Designing a nanobody against a DUF4154 protein

The target is a DUF4154 domain-containing protein from Caulobacteraceae: MLAGFSPVQAGDGAREIQVATRTLSFLDGGPTGKVVFAIVFDPSKPASVAEKDQVMAALGSGMAASGVTVVGKPVDISALSSAGDAGALYLTRGVNYAAAGAYAKSKKMLSISSDMACVQSGACVMSVAATPKVEIVVNSATAAAIGARFKAAFKMMIREI

The starting nanobody, numbered sequentially along its chain, is: QVQLQESGGGLVAAGGSLRLSCAASGNISGIYAMGWYRQAPGKERELVASIFGNGGTKYADSVKGRFTISRDNAKNTVYLAMASLKPEDTAVYYCAAAIDVSEKSRTTVRFLDLYWGQGTQVTVSS

Here is the predicted structure of the unmutated complex.
């Protein structure tokens, strides 16, 4: 079978979205009930599309965690306004992080990625990894820019930059 | 379920030293970070230090250079070496463990839980 596999192995989107969903319970004044995550993807980037598909499949009709149910909405990076009143942006690997991050900041929205480059650049409030072990990195300046505050218990779970 | 047992607290003169220990037992395979919080009377509980599975450490600014967190993986025990103690370090110190409890099925939501010890009093006299 001759297939054009990407030389870069994508993370397990299902595990990362599970971690991201759980972190909402540590947000001060965070949502309860149904929350929409805008799953931002770039259709020209195969890794981004693959992650969007994995994340959407994992979320299914809704992923419940600690009083919150997260429902995914796929959003093309070229049409960020279609995110509407989503509770957060989840940025798939390969999208323009600067553009999506600026949008999230302008709307005071939480922005999350599985790619550590996003949090390191300041475009994301946090980046999460589930493999090989859980790693959560929060950009304190970006969190402050959107008015996000986390419960004290979360501090042990995260690295702050 | 995880059980955390602290020891090593007590009364010490300012400038003195103490070493806190926290032994983890039970269903510990999911622990990815352990650490210490403290709570002084009338104040919120605050992170003091943590150590991650990869060995990385994190310290509150108020304790940097005076406190050292370390881990003995064979004993599933975390230590907090406290030096140059000040009266403002007086608090109940709580061990905590961050746990990633993975299920076998991808249909089960992963849990990030924080488990707490009962606390140990540290009192620094002037």
């Amino acid at each position: 079978m001759l297939a054009g596999f990407s030389p870069v192995q994508a993370g397990d989107g299902a595990r990362e979205i599970q971690v991201a969903t759980r972190t909402l319970s540590f947000l001060d004044g965070g949502p309860t009930g149904k929350v929409v995550f805008a799953i931002v993807f770039d259709p020209s980037k195969p890794a981004s599309v693959a992650e969007k598909d994995q994340v959407m499949a994992a979320l299914g009709s809704g992923m419940a965690a600690s009083g919150v149910t997260v429902v995914g909405k796929p959003v093309d990076i070229s049409a960020l306004s279609s995110a509407g009143d989503a509770g957060a942006l989840y940025l798939t690997r390969g999208v323009n992080y600067a553009a999506a991050g600026a949008y999230a900041k302008s709307k005071k929205m939480l922005s999350i990625s599985s790619d550590m480059a996003c949090v390191q650049s300041g475009a994301c409030v946090m980046s999460v990894a589930a493999t090989p072990k859980v790693e959560i990195v929060v950009n304190s300046a970006t969190a402050a820019a959107i008015g996000a505050r986390f419960k004290a218990a979360f501090k042990m779970m995260i690295r702050e930059i | 379920q995880v059980q955390l047992q602290e020891s090593g607290g007590g009364l010490v003169a300012a400038g003195g030293s103490l070493r806190l220990s926290c032994a983890a037992s039970g269903n510990i395979s999911g622990i990815y970070a352990m650490g210490w919080y403290r709570q002084a009377p009338g104040k919120e509980r605050e992170l003091v230090a943590s150590i991650f599975g990869n060995g990385g450490t994190k310290y509150a600014d108020s304790v940097k250079g005076r406190f050292t967190i370390s881990r003995d993986n064979a004993k599933n025990t975390v230590y907090l070496a406290m030096a140059s103690l000040k009266p403002e370090d007086t608090a109940v110190y709580y061990c905590a463990a961050a746990i990633d409890v993975s299920e076998k099925s991808r249909t089960t939501v992963r849990f990030l839980d924080l488990y707490w010890g009962q606390g140990t009093q540290v009192t620094v006299s002037s």

Every structure and outcome here is a computed prediction, and none is a measurement.

Problem: Does M34E, in CDR1, confer improved recognition of the target?

Solution: No; predicted recognition is about the same, and the starting design remains the incumbent, our best so far. Methionine and glutamate both only graze target M156, so there seems little to gain or lose.

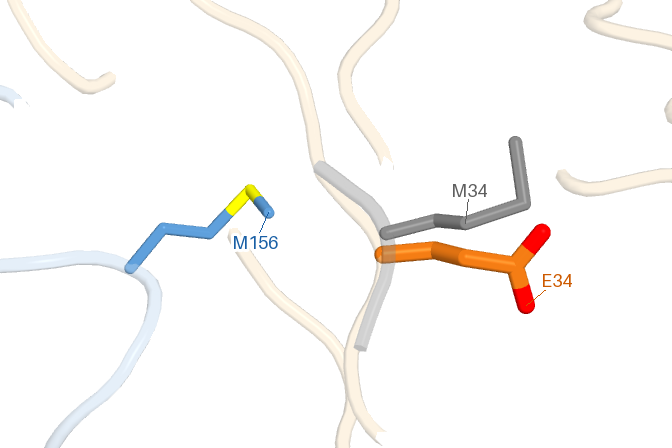
M34E beside target M156, with the old side chain gray, the new one orange and the target blue. Throughout, dashed lines are the polar contacts of just the one model drawn; the description keeps to bonds found in a majority of the models.

Problem: What does F111I, in CDR3, do to the interaction?

Solution: It tightens the predicted interaction, and this mutant becomes the incumbent. Phenylalanine has no stable contact, whereas isoleucine nestles against target Q18, V19, R22 and V134 and hydrogen-bonds to R22 through its backbone. The smaller, branched side chain probably fits this helix face better. Binder Y32 and D100 also gain hydrogen bonds to the target backbone, and binder A98 reaches target M157.

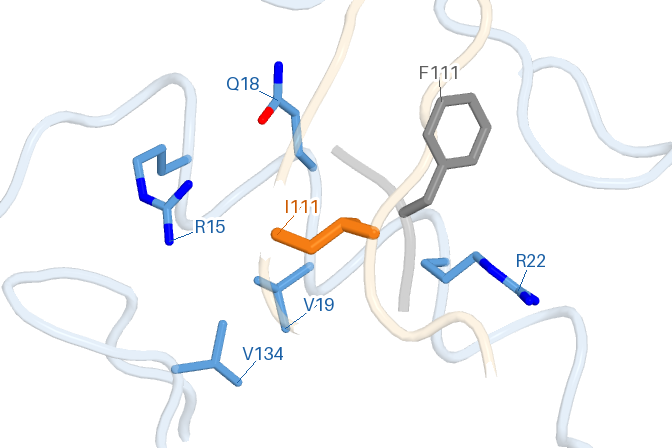
F111I with target R15, Q18, V19, R22 and V134.

Problem: What's the verdict on G35S, in CDR1?

Solution: Strongly unfavourable, with much weaker predicted binding. Glycine just brushes target M156, and with serine the complex cannot be placed reliably. Space may be tight, but there are no dependable contacts to confirm that.

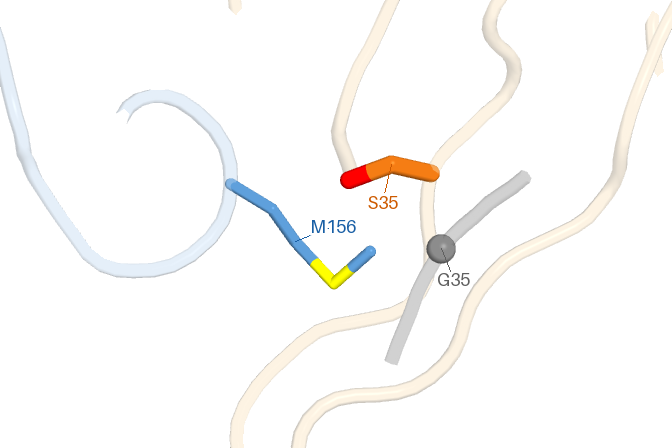
G35S beside target M156.

Problem: Does F52S, in CDR2, improve recognition?

Solution: No, predicted recognition worsens. The ring lies against target M157 and I158, while serine makes no lasting contact, presumably being too short and polar for this hydrophobic patch. Binder D100 also loses its hydrogen bond to target V134.

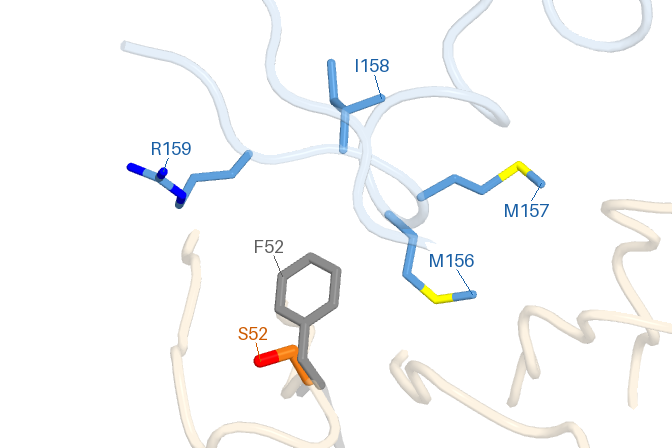
F52S with target M156, M157, I158 and R159.

Problem: What does S50T, in CDR2, do to the interaction?

Solution: Nothing notable; the modelled interaction holds, and we keep serine. Either small side chain rests on target M156, so the extra methyl group seems tolerated, although binder F52 loses touch with target M157.

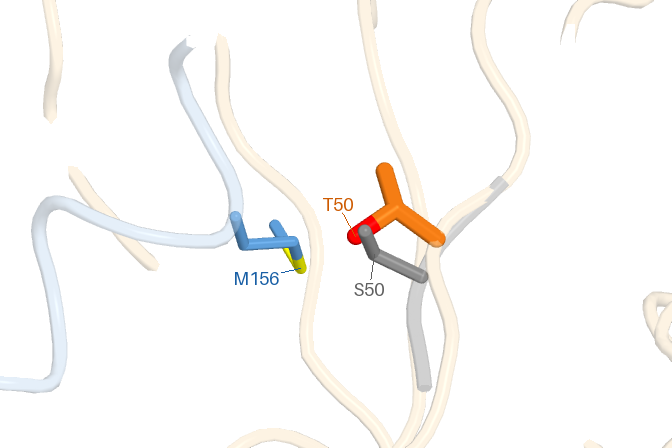
S50T beside target M156.

Problem: What's the verdict on Y32R+N54G, in CDR1 and CDR2?

Solution: Very unfavourable, with far weaker predicted binding. Tyrosine covers target V134 and M157 and hydrogen-bonds to the M157 backbone. Arginine leaves M157, bonds to the V134 backbone and lies against V134 and K133, the latter also positively charged. Binder position 54 makes no stable contact either way, which points to Y32R, though this pair cannot isolate it.

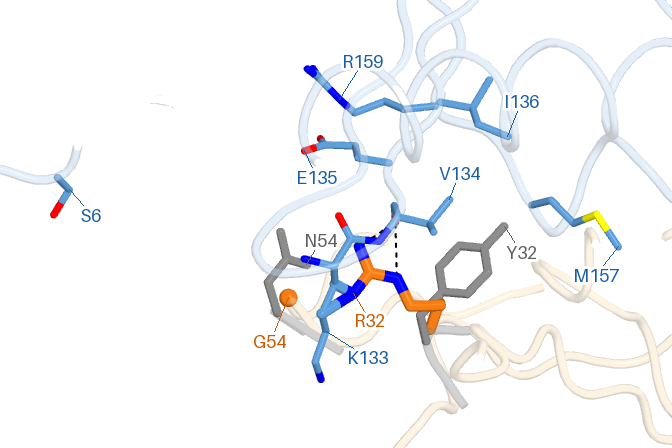
Y32R+N54G with target residues including K133, V134 and M157.

Problem: Does D100Q, in CDR3, confer improved recognition?

Solution: Yes, predicted recognition improves, giving a new incumbent. Aspartate forms a salt bridge with target K133 and hydrogen bonds with target R15 and V134. Neutral glutamine keeps only the packing against V134, and the salt bridge from binder D113 to target R22 also disappears. These losses do not explain the gain.

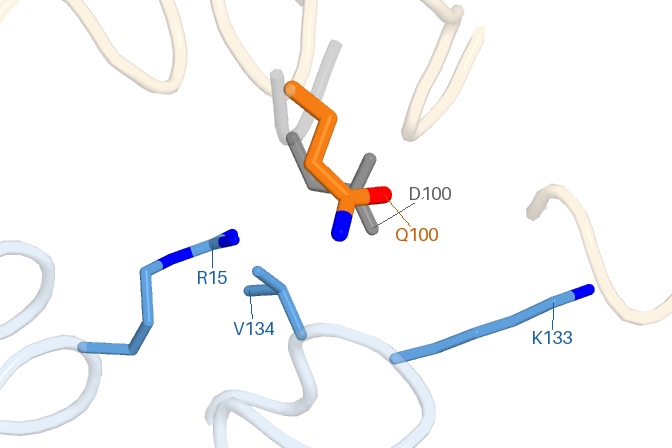
D100Q with target R15, K133 and V134.

Problem: What does Y32R alone do to the interaction?

Solution: It greatly loosens the predicted interaction, without any help from N54G. Arginine again abandons target M157 and approaches the like charge of target K133. Binder F52 and A98 lose M157 too, suggesting that the tyrosine helps organise a hydrophobic cluster around it.

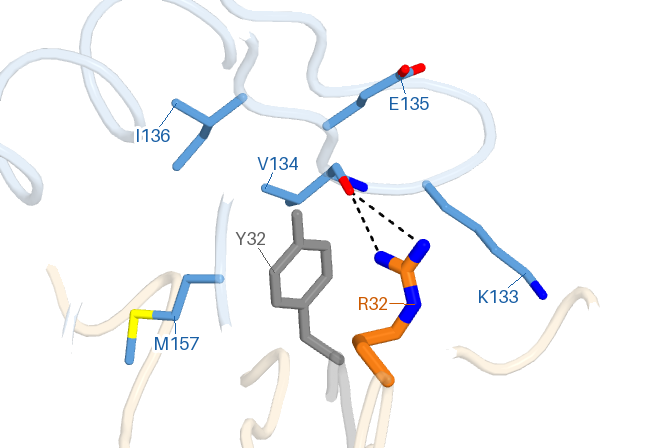
Y32R with target K133, V134, E135, I136 and M157.

Problem: What's the verdict on A33T, in CDR1?

Solution: Neutral. Predicted binding is essentially unchanged, so alanine stays. Threonine turns a glancing contact with target M156 into packing and a hydrogen bond to its backbone. Binder L114 meanwhile loses target A153, which may offset the gain.

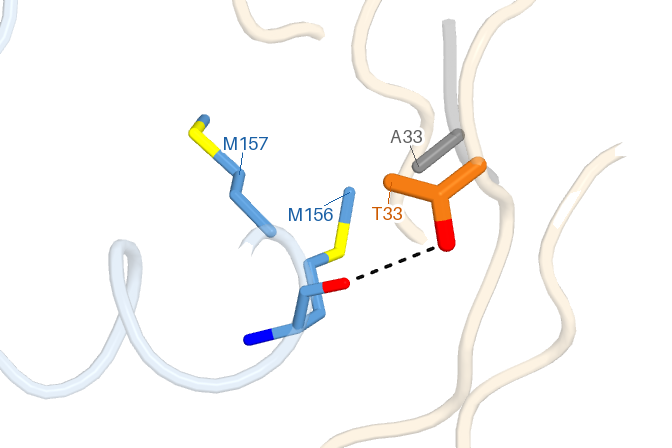
A33T with target M156 and M157.

Problem: Does A98V+R106G, in CDR3, improve recognition?

Solution: Yes, predicted recognition improves, and both changes enter the incumbent. Alanine touches target M157, while the larger valine reaches both M156 and M157. Glycine gives up the arginine's hydrogen bond to the backbone of target A57. Fuller hydrophobic packing is a plausible cause, but neither change is tested alone.

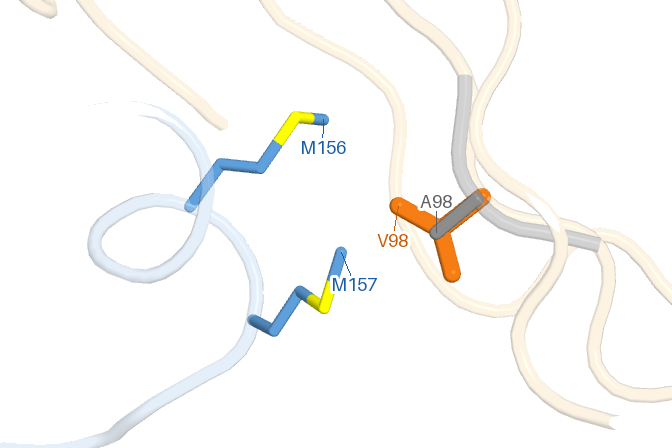
A98V with target M156 and M157.

Problem: What does G35S do to the interaction in this incumbent?

Solution: It loosens the predicted interaction. Serine presses on target M156, which glycine only skims, and binder S50 loses its contact with that methionine. Even a small side chain here may disturb how M156 sits.

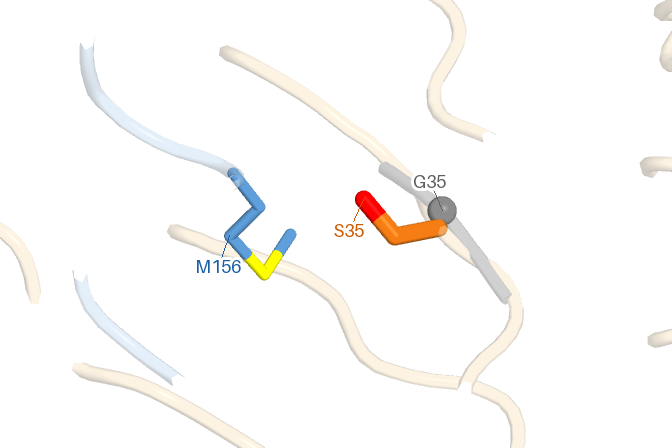
G35S beside target M156.

Problem: What's the verdict on Y32R+F52T?

Solution: Unfavourable, with weaker predicted binding. Arginine trades target M157 for a place beside target K133, and threonine loses the ring's contacts with target M156, M157 and I158. Two aromatic rings thus leave one hydrophobic patch. The contacts do not explain why the drop is milder than with the earlier Y32R mutants.

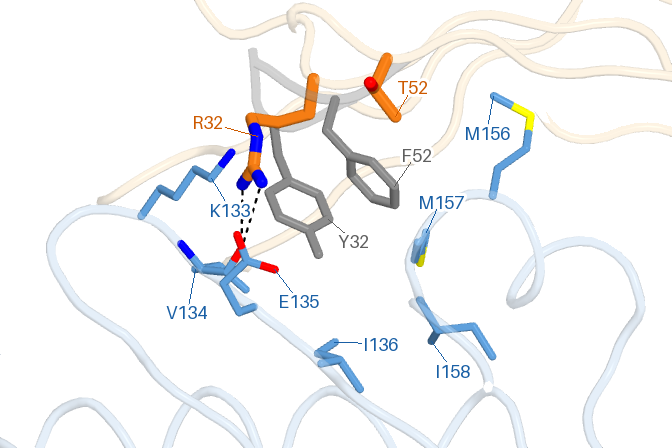
Y32R+F52T with target residues including K133, V134, M156, M157 and I158.

Problem: Does Y32R alone improve recognition in the present incumbent?

Solution: No, predicted recognition worsens sharply. Arginine makes only a hydrogen bond to the backbone of target V134, and binder F52 slips off target M156 and M157. This time there is no close approach to target K133, so losing the tyrosine's contacts seems a better general explanation than charge repulsion.

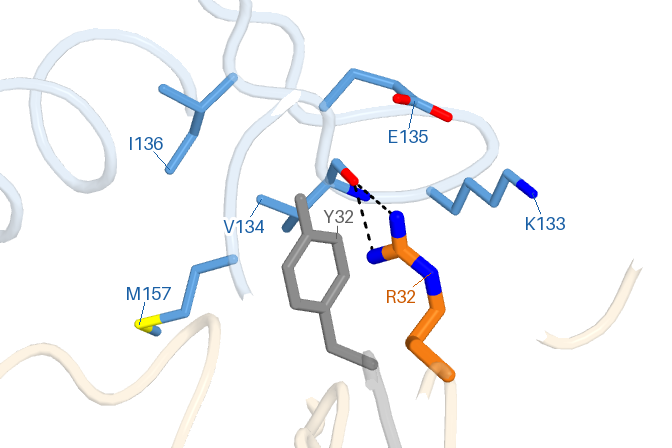
Y32R with target K133, V134, E135, I136 and M157.

Problem: What does I28T+Y32R, in CDR1, do to the interaction?

Solution: It loosens the modelled interaction a great deal. Neither isoleucine nor threonine at binder position 28 holds on to the target. Arginine again leaves target M157 for K133, and binder F52 loses both methionines, so I28T offers no evident rescue.

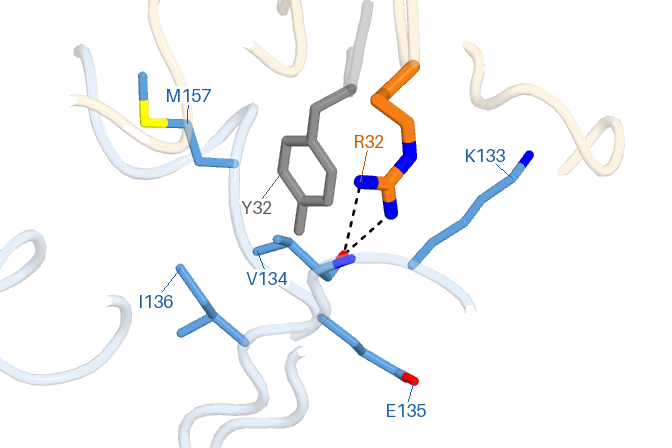
Y32R with target residues including K133, V134 and M157.

Problem: What's the verdict on Y32R+V109G, in CDR1 and CDR3?

Solution: Strongly unfavourable, with far weaker predicted binding. Arginine's only contact is a bond to the backbone of target V134. Valine lies against target Q18 and M63 and pairs backbone to backbone with target A64, whereas glycine merely grazes target R22. Since Y32R alone is so costly, we cannot tell what V109G contributes.

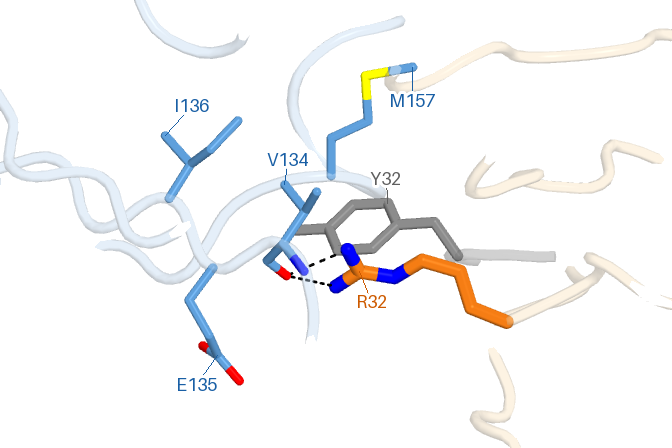
Y32R with target V134, E135, I136 and M157.

Problem: Does L112I, in CDR3, confer improved recognition?

Solution: No, predicted recognition is much worse. The backbone hydrogen bond to target R22 survives, but packing shifts from target R22 and V134 to V134 and M157. Binder Y32 loses its packing on V134 and its bond to M157, and binder F52 loses M157. Branching nearer the backbone may let isoleucine unsettle the aromatic cluster.

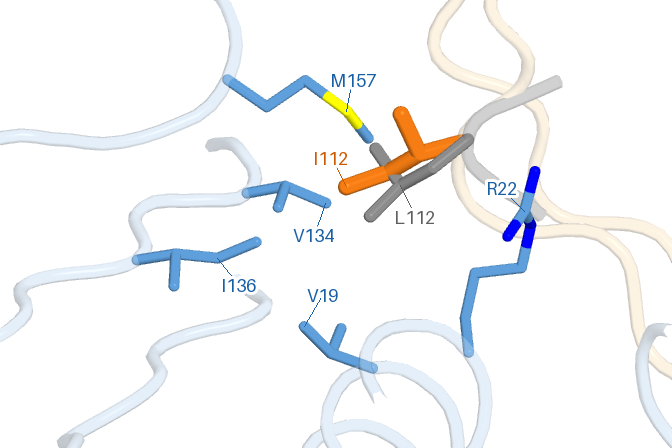
L112I with target V19, R22, V134, I136 and M157.

Problem: What does V109F, in CDR3, do to the interaction?

Solution: It loosens the predicted interaction. Phenylalanine keeps target Q18 and M63 and adds T21, A64 and A65, yet loses valine's backbone hydrogen bond with A64. The bulky ring may hold the two backbones apart, at a cost that wider packing does not repay.

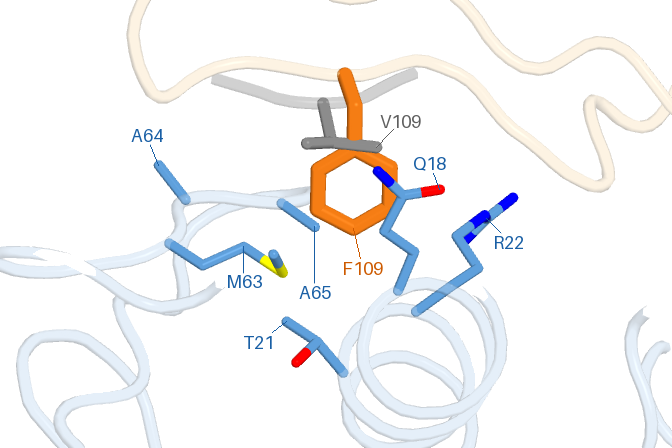
V109F with target Q18, T21, R22, M63, A64 and A65.

Problem: What's the verdict on T108P+R110S, in CDR3?

Solution: Unfavourable, with weaker predicted binding. Threonine only brushes target A64, and proline has no stable contact, nor does either residue at binder position 110. Their neighbours suffer, however: binder T107 loses its backbone bond with A64, and binder V109 leaves target Q18 and M63. Rigid proline may reshape the loop, though the two changes are not separated.

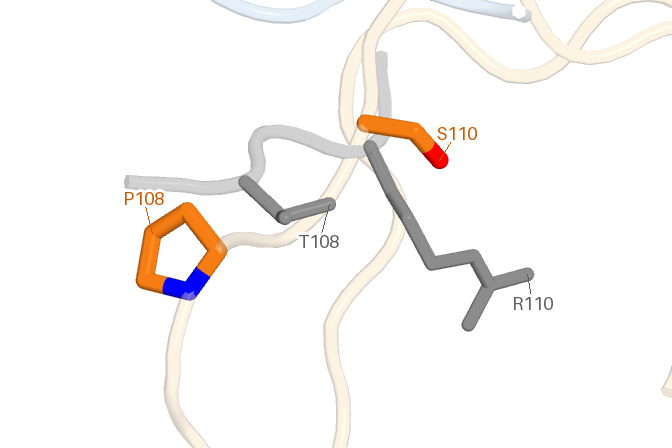
T108P+R110S, with the old binder laid onto the new pose.

The best design overall carries A98V+D100Q+R106G+F111I and is predicted to bind far better than the start: QVQLQESGGGLVAAGGSLRLSCAASGNISGIYAMGWYRQAPGKERELVASIFGNGGTKYADSVKGRFTISRDNAKNTVYLAMASLKPEDTAVYYCAAVIQVSEKSGTTVRILDLYWGQGTQVTVSS

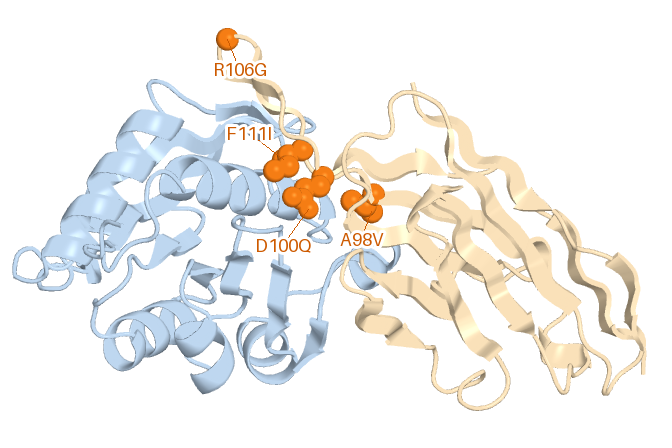
The final complex, with the target pale blue, the binder pale orange and side chains that differ from the start as orange spheres.

What, then, does this target want from a binder? The predictions favour a hydrophobic enclosure for target M156 and M157, with aromatic binder Y32 and F52 supported by Y37, L47, A96, V98 and L114. Valine at 98 is favoured together with glycine at 106. Binder Y37 and K58 add hydrogen bonds to the target backbone, and K58 forms a salt bridge with target E160, though neither binder position is varied.

Around target Q18, R22 and V134, the predictions favour precise aliphatic shapes in the binder, isoleucine at 111 and leucine at 112, along with glutamine over aspartate at 100. They also favour compact valine at binder position 109, whose backbone joins that of T107 in pairing with target A64.

The changes they disfavour are arginine at 32, serine at 35 or 52, isoleucine at 112, phenylalanine at 109 and the pair T108P+R110S. In these models, preserving the packing around the two methionines and the backbone pairing of CDR3 appears to matter more than adding contacts.